Side-chain edits in a minibinder against an Acb2/Tad1 hairpin domain protein

The target is an Acb2/Tad1 hairpin domain-containing protein from Gammaproteobacteria, possibly just one domain of it. The site consists of several beta strands and their neighbouring loops.

Target sequence: MTRGEYNEYQGWQIPENENPSDPGYLIEYKDGGKANHPDHKGYISWSPKDVFEHSYQPDCVQNVVFGSEIHTDDNGVTANHNETVKTPEGEQLLEPGHFYDVLAGDQLIPIQFQLGPVKEVGVNGVTSEALLAIVLHRLRVLNAKFPCRENSLAITNLEQGLMWLEQRTRNRQKRGVEGLNIA

Starting binder, 69 residues: MSLVKRVVAHAAEAAGLSPSMAVRVRHFLKPLLDGLDDGGYDVEFKSAVGNREENRVTIVFRPRRRPPQ

The predicted pose of the binder on its target:
């Protein structure tokens, strides 16, 4: 029953600000007090279709899948490896070693590594080398301000790690396989 | 208090979520619950049940249109 049909049924004029074509439902409250129409024993009203149907909405069920916490400190700063993602088709596996979240207080910082060969899909994520460069730059800045043995050793070891990754990239370029999904 | 914060608070209490789990749940639910809030809906929290073996929490709530102010 539209809004216009209900107003006609009650014998009322439609207010200027109401659309008579609005779809809806006649509702009778059989225990709801004084009747307001001669053909009904209970009080009647009209509800817009969208309002009535929303009042009977089913439960929303949300499945939140936590990945693996790979590191957490005493302040709760957490690195998490994401293993699945929710899609309209259901829960799907993510490629291992490609999707992470870093949680710090109320912040969530997503990190996605390059997924798929660059020559096929273009650049779509970060690299281990880029993240190591960030960590190294930060450690160098802090160590220049507040020198300590542990930071200096960490810088040296991470520099060596980055060197090997860059050497691996150079070796793959010499073989013509860099940016391809070939070991 | 936003809808997402209220739902996450209830879920954390019901399922015993750690602080990091609660942050992840908030970020997961935020687009949906902010959309419902902007659309004039409240929600009725129903349950939150954790599964440690599957590393999952299942959260159930029902949308309800707010009454006119």
């Amino acid at each position: 029953m539209t809004r216009g049909e209900y107003n006609e049924y009650q014998g009322w004029q439609i207010p200027e600000n109401e659309n008579p074509s609005d779809p809806g439902y006649l509702i009778e409250y059989k225990d709801g007090g004084k009747a307001n129409h001669p053909d009904h024993k209970g009080y009647i009203s009209w509800s817009p279709k969208d309002v009535f149907e929303h009042s009977y909405q089913p439960d929303c069920v949300q499945n939140v899948v936590f990945g693996s916490e790979i590191h957490t400190d005493d302040n709760g700063v957490t690195a998490n490896h994401n293993e699945t993602v929710k899609t309209p088709e259901g829960e799907q596996l993510l490629e291992p070693g490609h999707f992470y979240d870093v949680l710090a207080g109320d912040q969530l910082i997503p990190i996605q590594f390059q997924l798929g060969p660059v020559k096929e899909v273009g650049v779509n994520g970060v690299t281990s080398e880029a993240l190591l460069a960030i960590v190294l730059h930060r450690l160098r800045v802090l160590n220049a301000k507040f020198p300590c043995r542990e930071n200096s050793l960490a810088i040296t070891n991470l520099e060596q790690g980055l060197m090997w990754l860059e050497q691996r990239t150079r070796n793959r370029q010499k073989r013509g396989v860099e940016g391809l999904n070939i070991a | 208090m936003s809808l997402v914060k209220r739902v996450v608070a209830h879920a954390a209490e019901a399922a015993g979520l750690s602080p990091s789990m609660a942050v992840r749940v908030r970020h997961f639910l935020k687009p949906l619950l902010d959309g419902l809030d902007d659309g004039g809906y409240d929600v009725e929290f129903k349950s939150a049940v954790g599964n440690r073996e599957e590393n999952r929490v299942t959260i159930v709530f029902r949308p309800r249109r707010r009454p006119p102010q």

The binder's second strand pairs with the target strand running from Cys60 to Phe66, and its second helix lies alongside. Every structure and binding effect described here is a computational prediction, not a measurement. Each round edits the working design, meaning the best so far, and is judged against it.

Round 1 puts tyrosine in place of Met21 and lysine in place of Arg64, and is predicted to be very damaging. Met21, on the second helix, rests against target Phe66, while Arg64 has no steady partner. A rigid ring may fit poorly at 21, but the variant cannot be placed reliably and the edits cannot be separated.

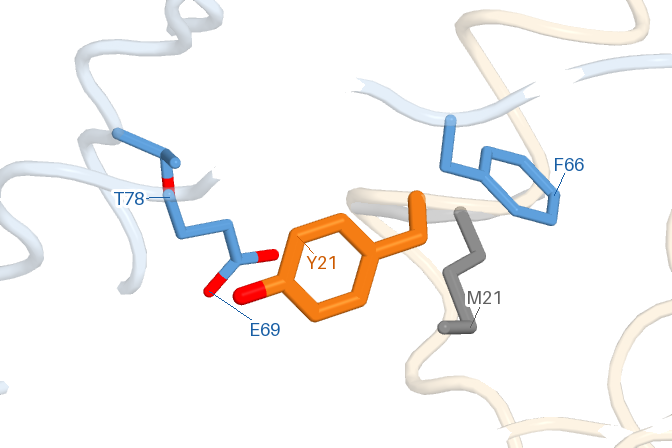
Tyrosine (orange) in place of Met21 (gray), overlaid on the earlier pose, with target Phe66, Glu69 and Thr78 in blue. Here and below, any dashes link polar atoms that lie close in one sampled model; the text follows the consensus of the predictions, so the two can differ.

Round 2, methionine in place of His27 and valine in place of Ile59, ranks far lower. His27 hydrogen-bonds to the backbone of target Asp106 and touches Leu108, while binder Ile59 pairs with target Gln62 through the backbone. Losing histidine's polar ring or shortening the strand side chain could each matter, but no dependable pose emerges.

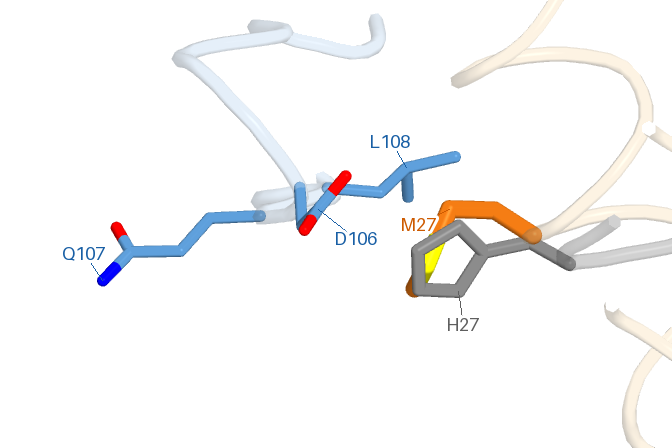
Methionine in place of His27, overlaid near target Asp106, Gln107 and Leu108.

In round 3, aspartate in place of Phe28 sharply decreases predicted affinity. This helix residue lies against target Val64 and Lys86. The variant's placement is uncertain, but in this setting a small charged group apparently cannot replace the ring's packing.

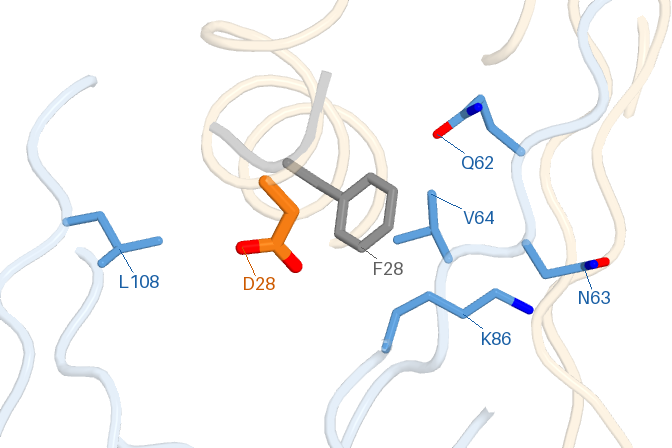
Aspartate in place of Phe28, overlaid near target Val64 and Lys86.

Round 4 has glutamine in place of Met21, which is expected to help and is kept. Glutamine touches target Phe66 as methionine did. Binder Leu17 now reaches that ring too, while Arg56 leaves target Asn63. A flexible side chain with a polar tip may suit this spot better.

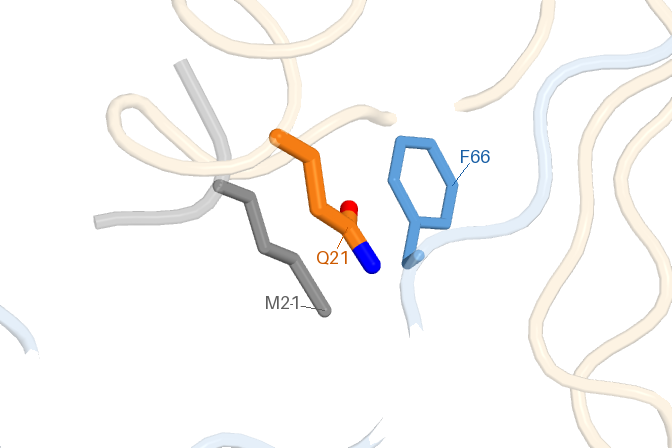
Glutamine in place of Met21, beside target Phe66.

Leucine in place of Gly50, in round 5, is predicted to be harmless but no better, so it is not kept. It gives the binder's first strand a contact with target Phe66. Binder Arg56 regains target Asn63 but loses a salt bridge to Glu91, so gains and losses may cancel.

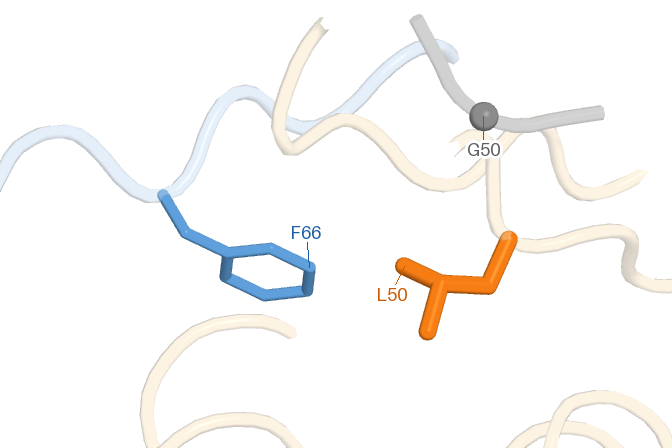
Leucine in place of Gly50, beside target Phe66.

Round 6 puts threonine in place of Arg24, ranks higher and becomes the working design. From the helix, arginine touched target Phe66 and Leu103, hydrogen-bonded to Asn82 and formed a salt bridge with Asp101. Threonine keeps only Phe66, and binder Ser20 loses its bond to target Glu69. These losses do not explain the gain, though confining a long charged side chain may cost more than its bonds repay.

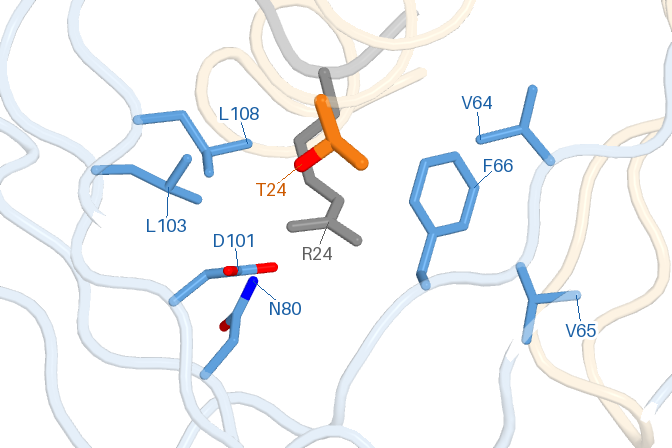
Threonine in place of Arg24, with target Phe66, Asp101 and Leu103.

Round 7 combines aspartate in place of Phe28 with leucine in place of Gly50. Predicted affinity increases, and both are carried forward. Asp28 still touches target Val64 and adds a salt bridge to Lys86, while Leu50 meets target Phe66. Binder Arg26 also gains contacts with target Asp106, and binder Leu29 with target Val64. Neither edit helped alone earlier, so they may depend on each other or on the changes since made at 21 and 24.

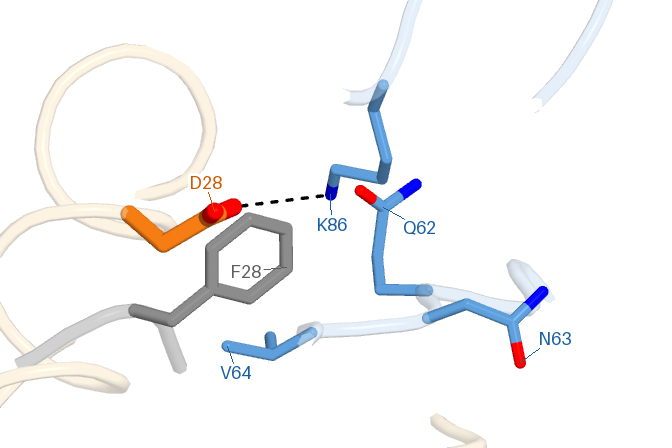
Aspartate in place of Phe28, with target Gln62, Val64 and Lys86.

Asparagine in place of Arg56 is predicted to be tolerated in round 8, leaving the working design unchanged. This strand position still touches target Asn63 and Val65 but loses the salt bridge to Glu91, suggesting that the charge pair contributes little.

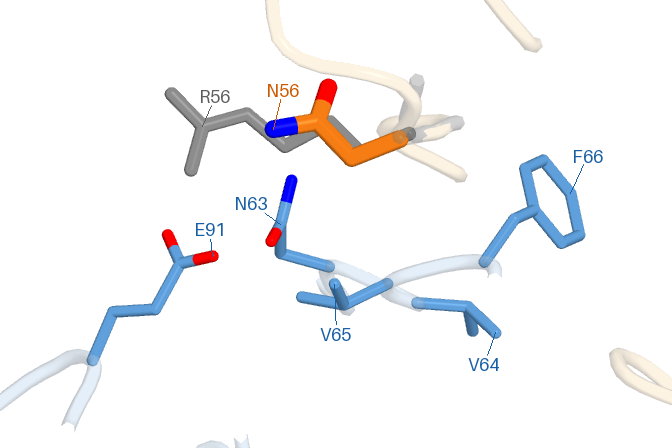
Asparagine in place of Arg56, with target Asn63, Val65 and Glu91.

Round 9, phenylalanine in place of Ser20 and leucine in place of Arg65, is expected to hurt badly. Serine touched target Thr78, and the ring additionally reaches Asn80 and Leu103. Leu65, at a previously unengaged position, only grazes target Ser55. Binder Arg26 loses its hydrogen bond and packing with target Asp106, so the added bulk may be nudging the helix.

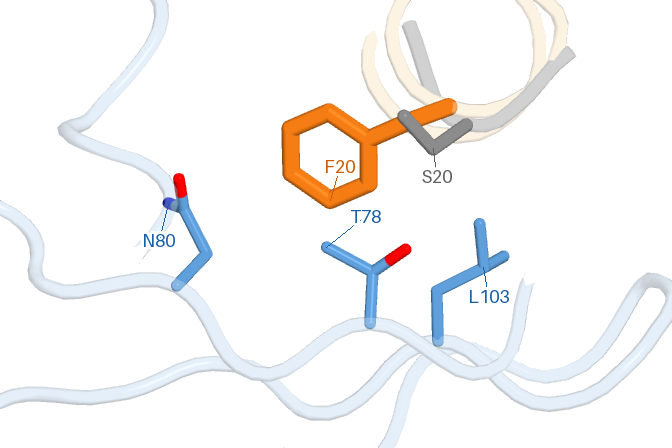
Phenylalanine in place of Ser20, with target Thr78, Asn80 and Leu103.

With tryptophan in place of Val60, round 10 ranks far lower. Valine, whose branched shape suits a strand, sits against target Asp59 and Val61. The large indole may disturb the strand pairing, although there is no trustworthy pose to confirm it.

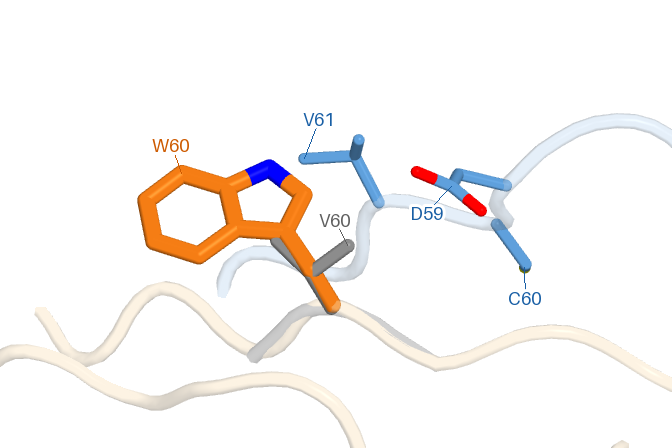
Tryptophan in place of Val60, overlaid near target Asp59, Cys60 and Val61.

Round 11 brings tryptophan in place of Leu17 and threonine in place of Arg56, and is predicted to be harmful. Loop position 17 loses target Phe66, and Thr56 keeps only target Val65. Binder Arg26 and Leu29 also lose contacts, despite gains at Ser20 and Pro63. Since round 8 tolerated losing the arginine, tryptophan is the likelier cause, but it is not tested alone.

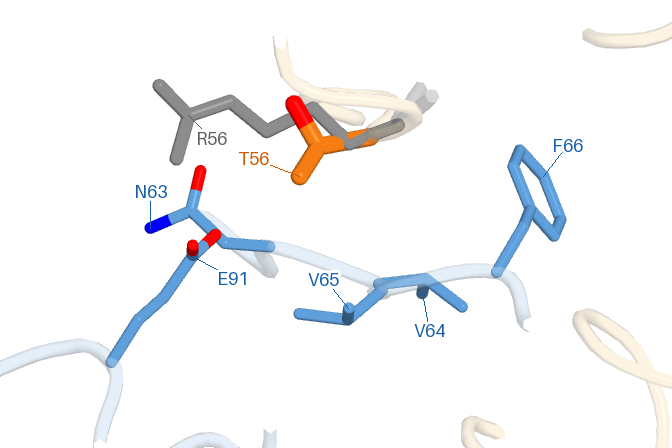
Threonine in place of Arg56, with target Asn63, Val65 and Glu91.

In round 12, phenylalanine in place of Leu17 and lysine in place of Leu29 greatly decrease predicted affinity. Leu17 covered target Phe66, and Leu29 lay against target Gln62 and Val64. Burying a charge at 29 could be costly, but the complex is too uncertain to assign blame.

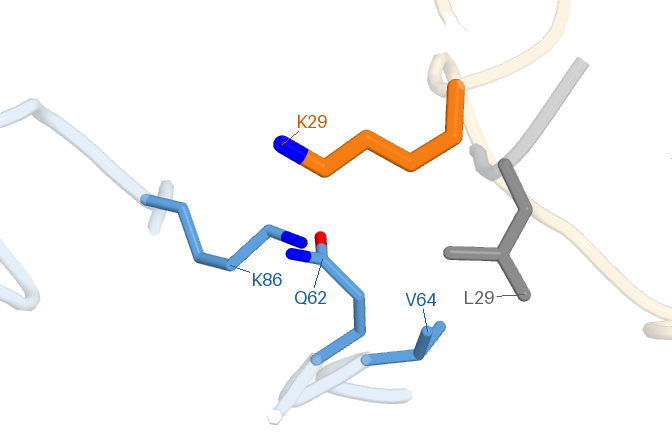
Lysine in place of Leu29, overlaid near target Gln62, Val64 and Lys86.

Arginine in place of Val23 ranks lower in round 13. Valine's packing against target Leu103 and Asp106 gives way to hydrogen bonds with the backbones of target Gly76 and Gly105, and binder Arg26 loses its hydrogen bond to Asp106. The new polar bonds seem a poor trade for a compact hydrophobic fit.

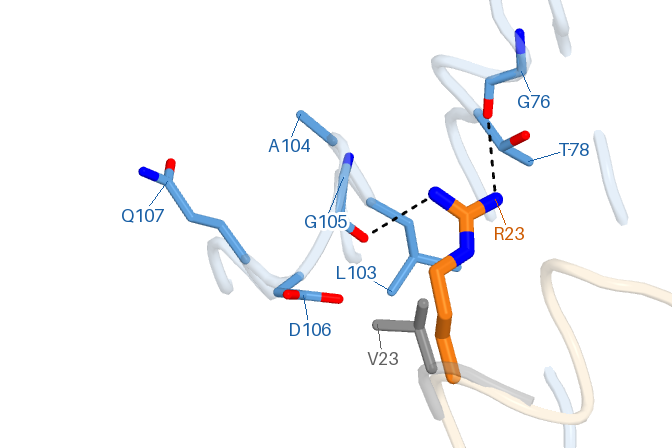
Arginine in place of Val23, with target Gly76, Leu103, Gly105 and Asp106.

Round 14 uses serine in place of Asn55 and lysine in place of Phe61, a pair predicted to be severely damaging. Asn55 hydrogen-bonds to the target backbone at Phe66 and Gly67, while Phe61 pairs with target Cys60 and leans on Cys60 and Gln62. No reliable pose results, perhaps because both ends of the paired strand lose side-chain support.

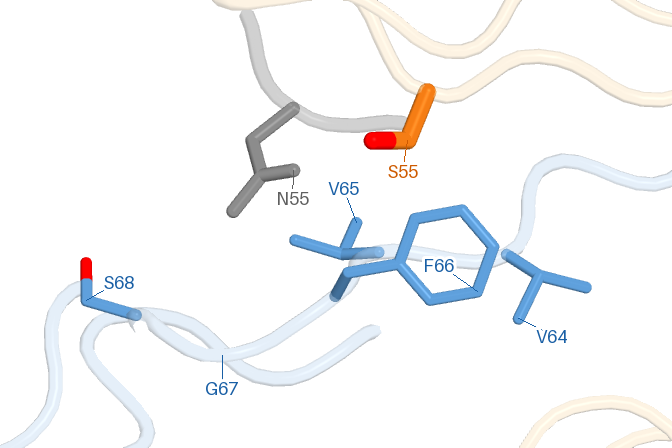
Serine in place of Asn55, overlaid near target Phe66, Gly67 and Ser68.

Valine in place of Leu50, in round 15, ranks about the same, and leucine stays. The shorter side chain no longer reaches target Phe66. As in round 5, that contact appears to be worth little on its own.

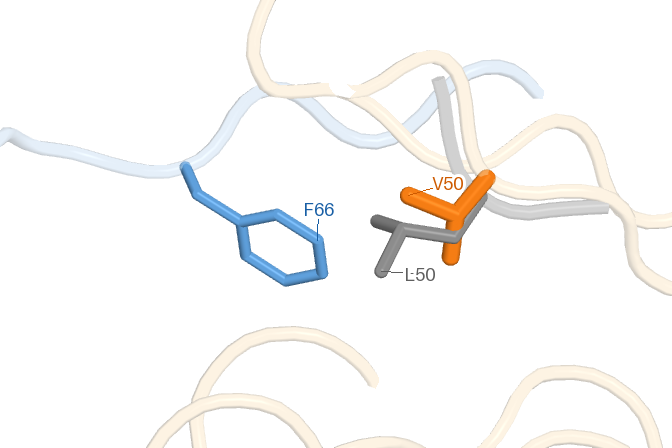
Valine in place of Leu50, with target Phe66.

Round 16 puts glutamine in place of Arg6 and lysine in place of Ser20, and is predicted to be very harmful. Position 6, on the first helix, has no steady target contact either way, while Lys20 loses serine's contact with target Thr78. The binder shifts, and its Leu17, Val23 and Arg26 lose packing. Location makes the lysine the stronger suspect.

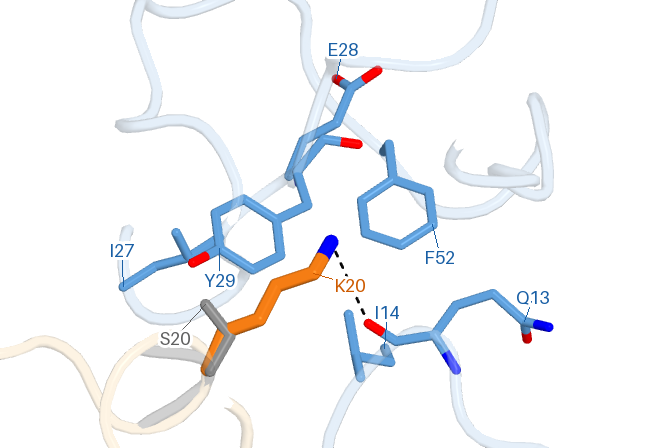
Lysine in place of Ser20, with the old binder overlaid on the new pose near target Ile27, Glu28 and Tyr29.

In round 17, glutamate in place of Pro67 leaves predicted affinity essentially unchanged and is not kept. Neither residue holds a target contact from this terminal loop, which probably explains the indifference.

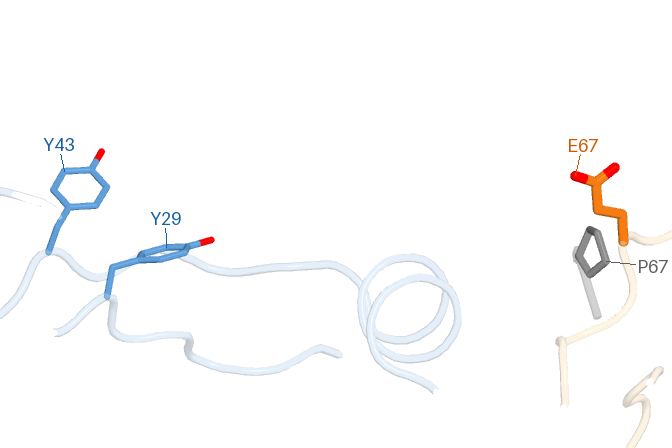
Glutamate in place of Pro67, with target Tyr29 and Tyr43.

The best design overall comes from round 7. It carries Gln21, Thr24, Asp28 and Leu50, ranks far higher than the start and has a confidently predicted interface.

Final sequence: MSLVKRVVAHAAEAAGLSPSQAVTVRHDLKPLLDGLDDGGYDVEFKSAVLNREENRVTIVFRPRRRPPQ

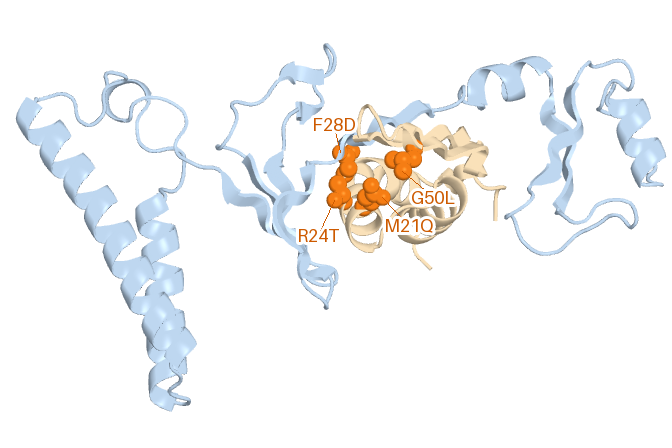
The final complex, with the target pale blue, the binder pale orange and side chains that differ from the start as orange spheres.

The predictions favor a binder whose Asn55, Val57, Ile59 and Phe61 pair backbone to backbone with target Phe66, Val64, Gln62 and Cys60, with a compact side chain at binder position 60. Around target Phe66 they favor modest aliphatic or neutral polar residues: Leu17, Gln21, Thr24 and Val25. On the helix, hydrophobic Val23 and Leu29 cover target Leu103 and Val64, while Arg26 and His27 hydrogen-bond to target Asp106. Aspartate at 28 pairs with target Lys86, but is favored only alongside the other retained edits. Binder positions 50, 56 and 67 allow some latitude. The edits to avoid are tryptophan at 60 and arginine at 23 or 24 and, less certainly because they come in pairs, large residues at 20, aromatic rings at 17 or 21, lysine at 29 or 61, and replacements for His27, Asn55 or Ile59.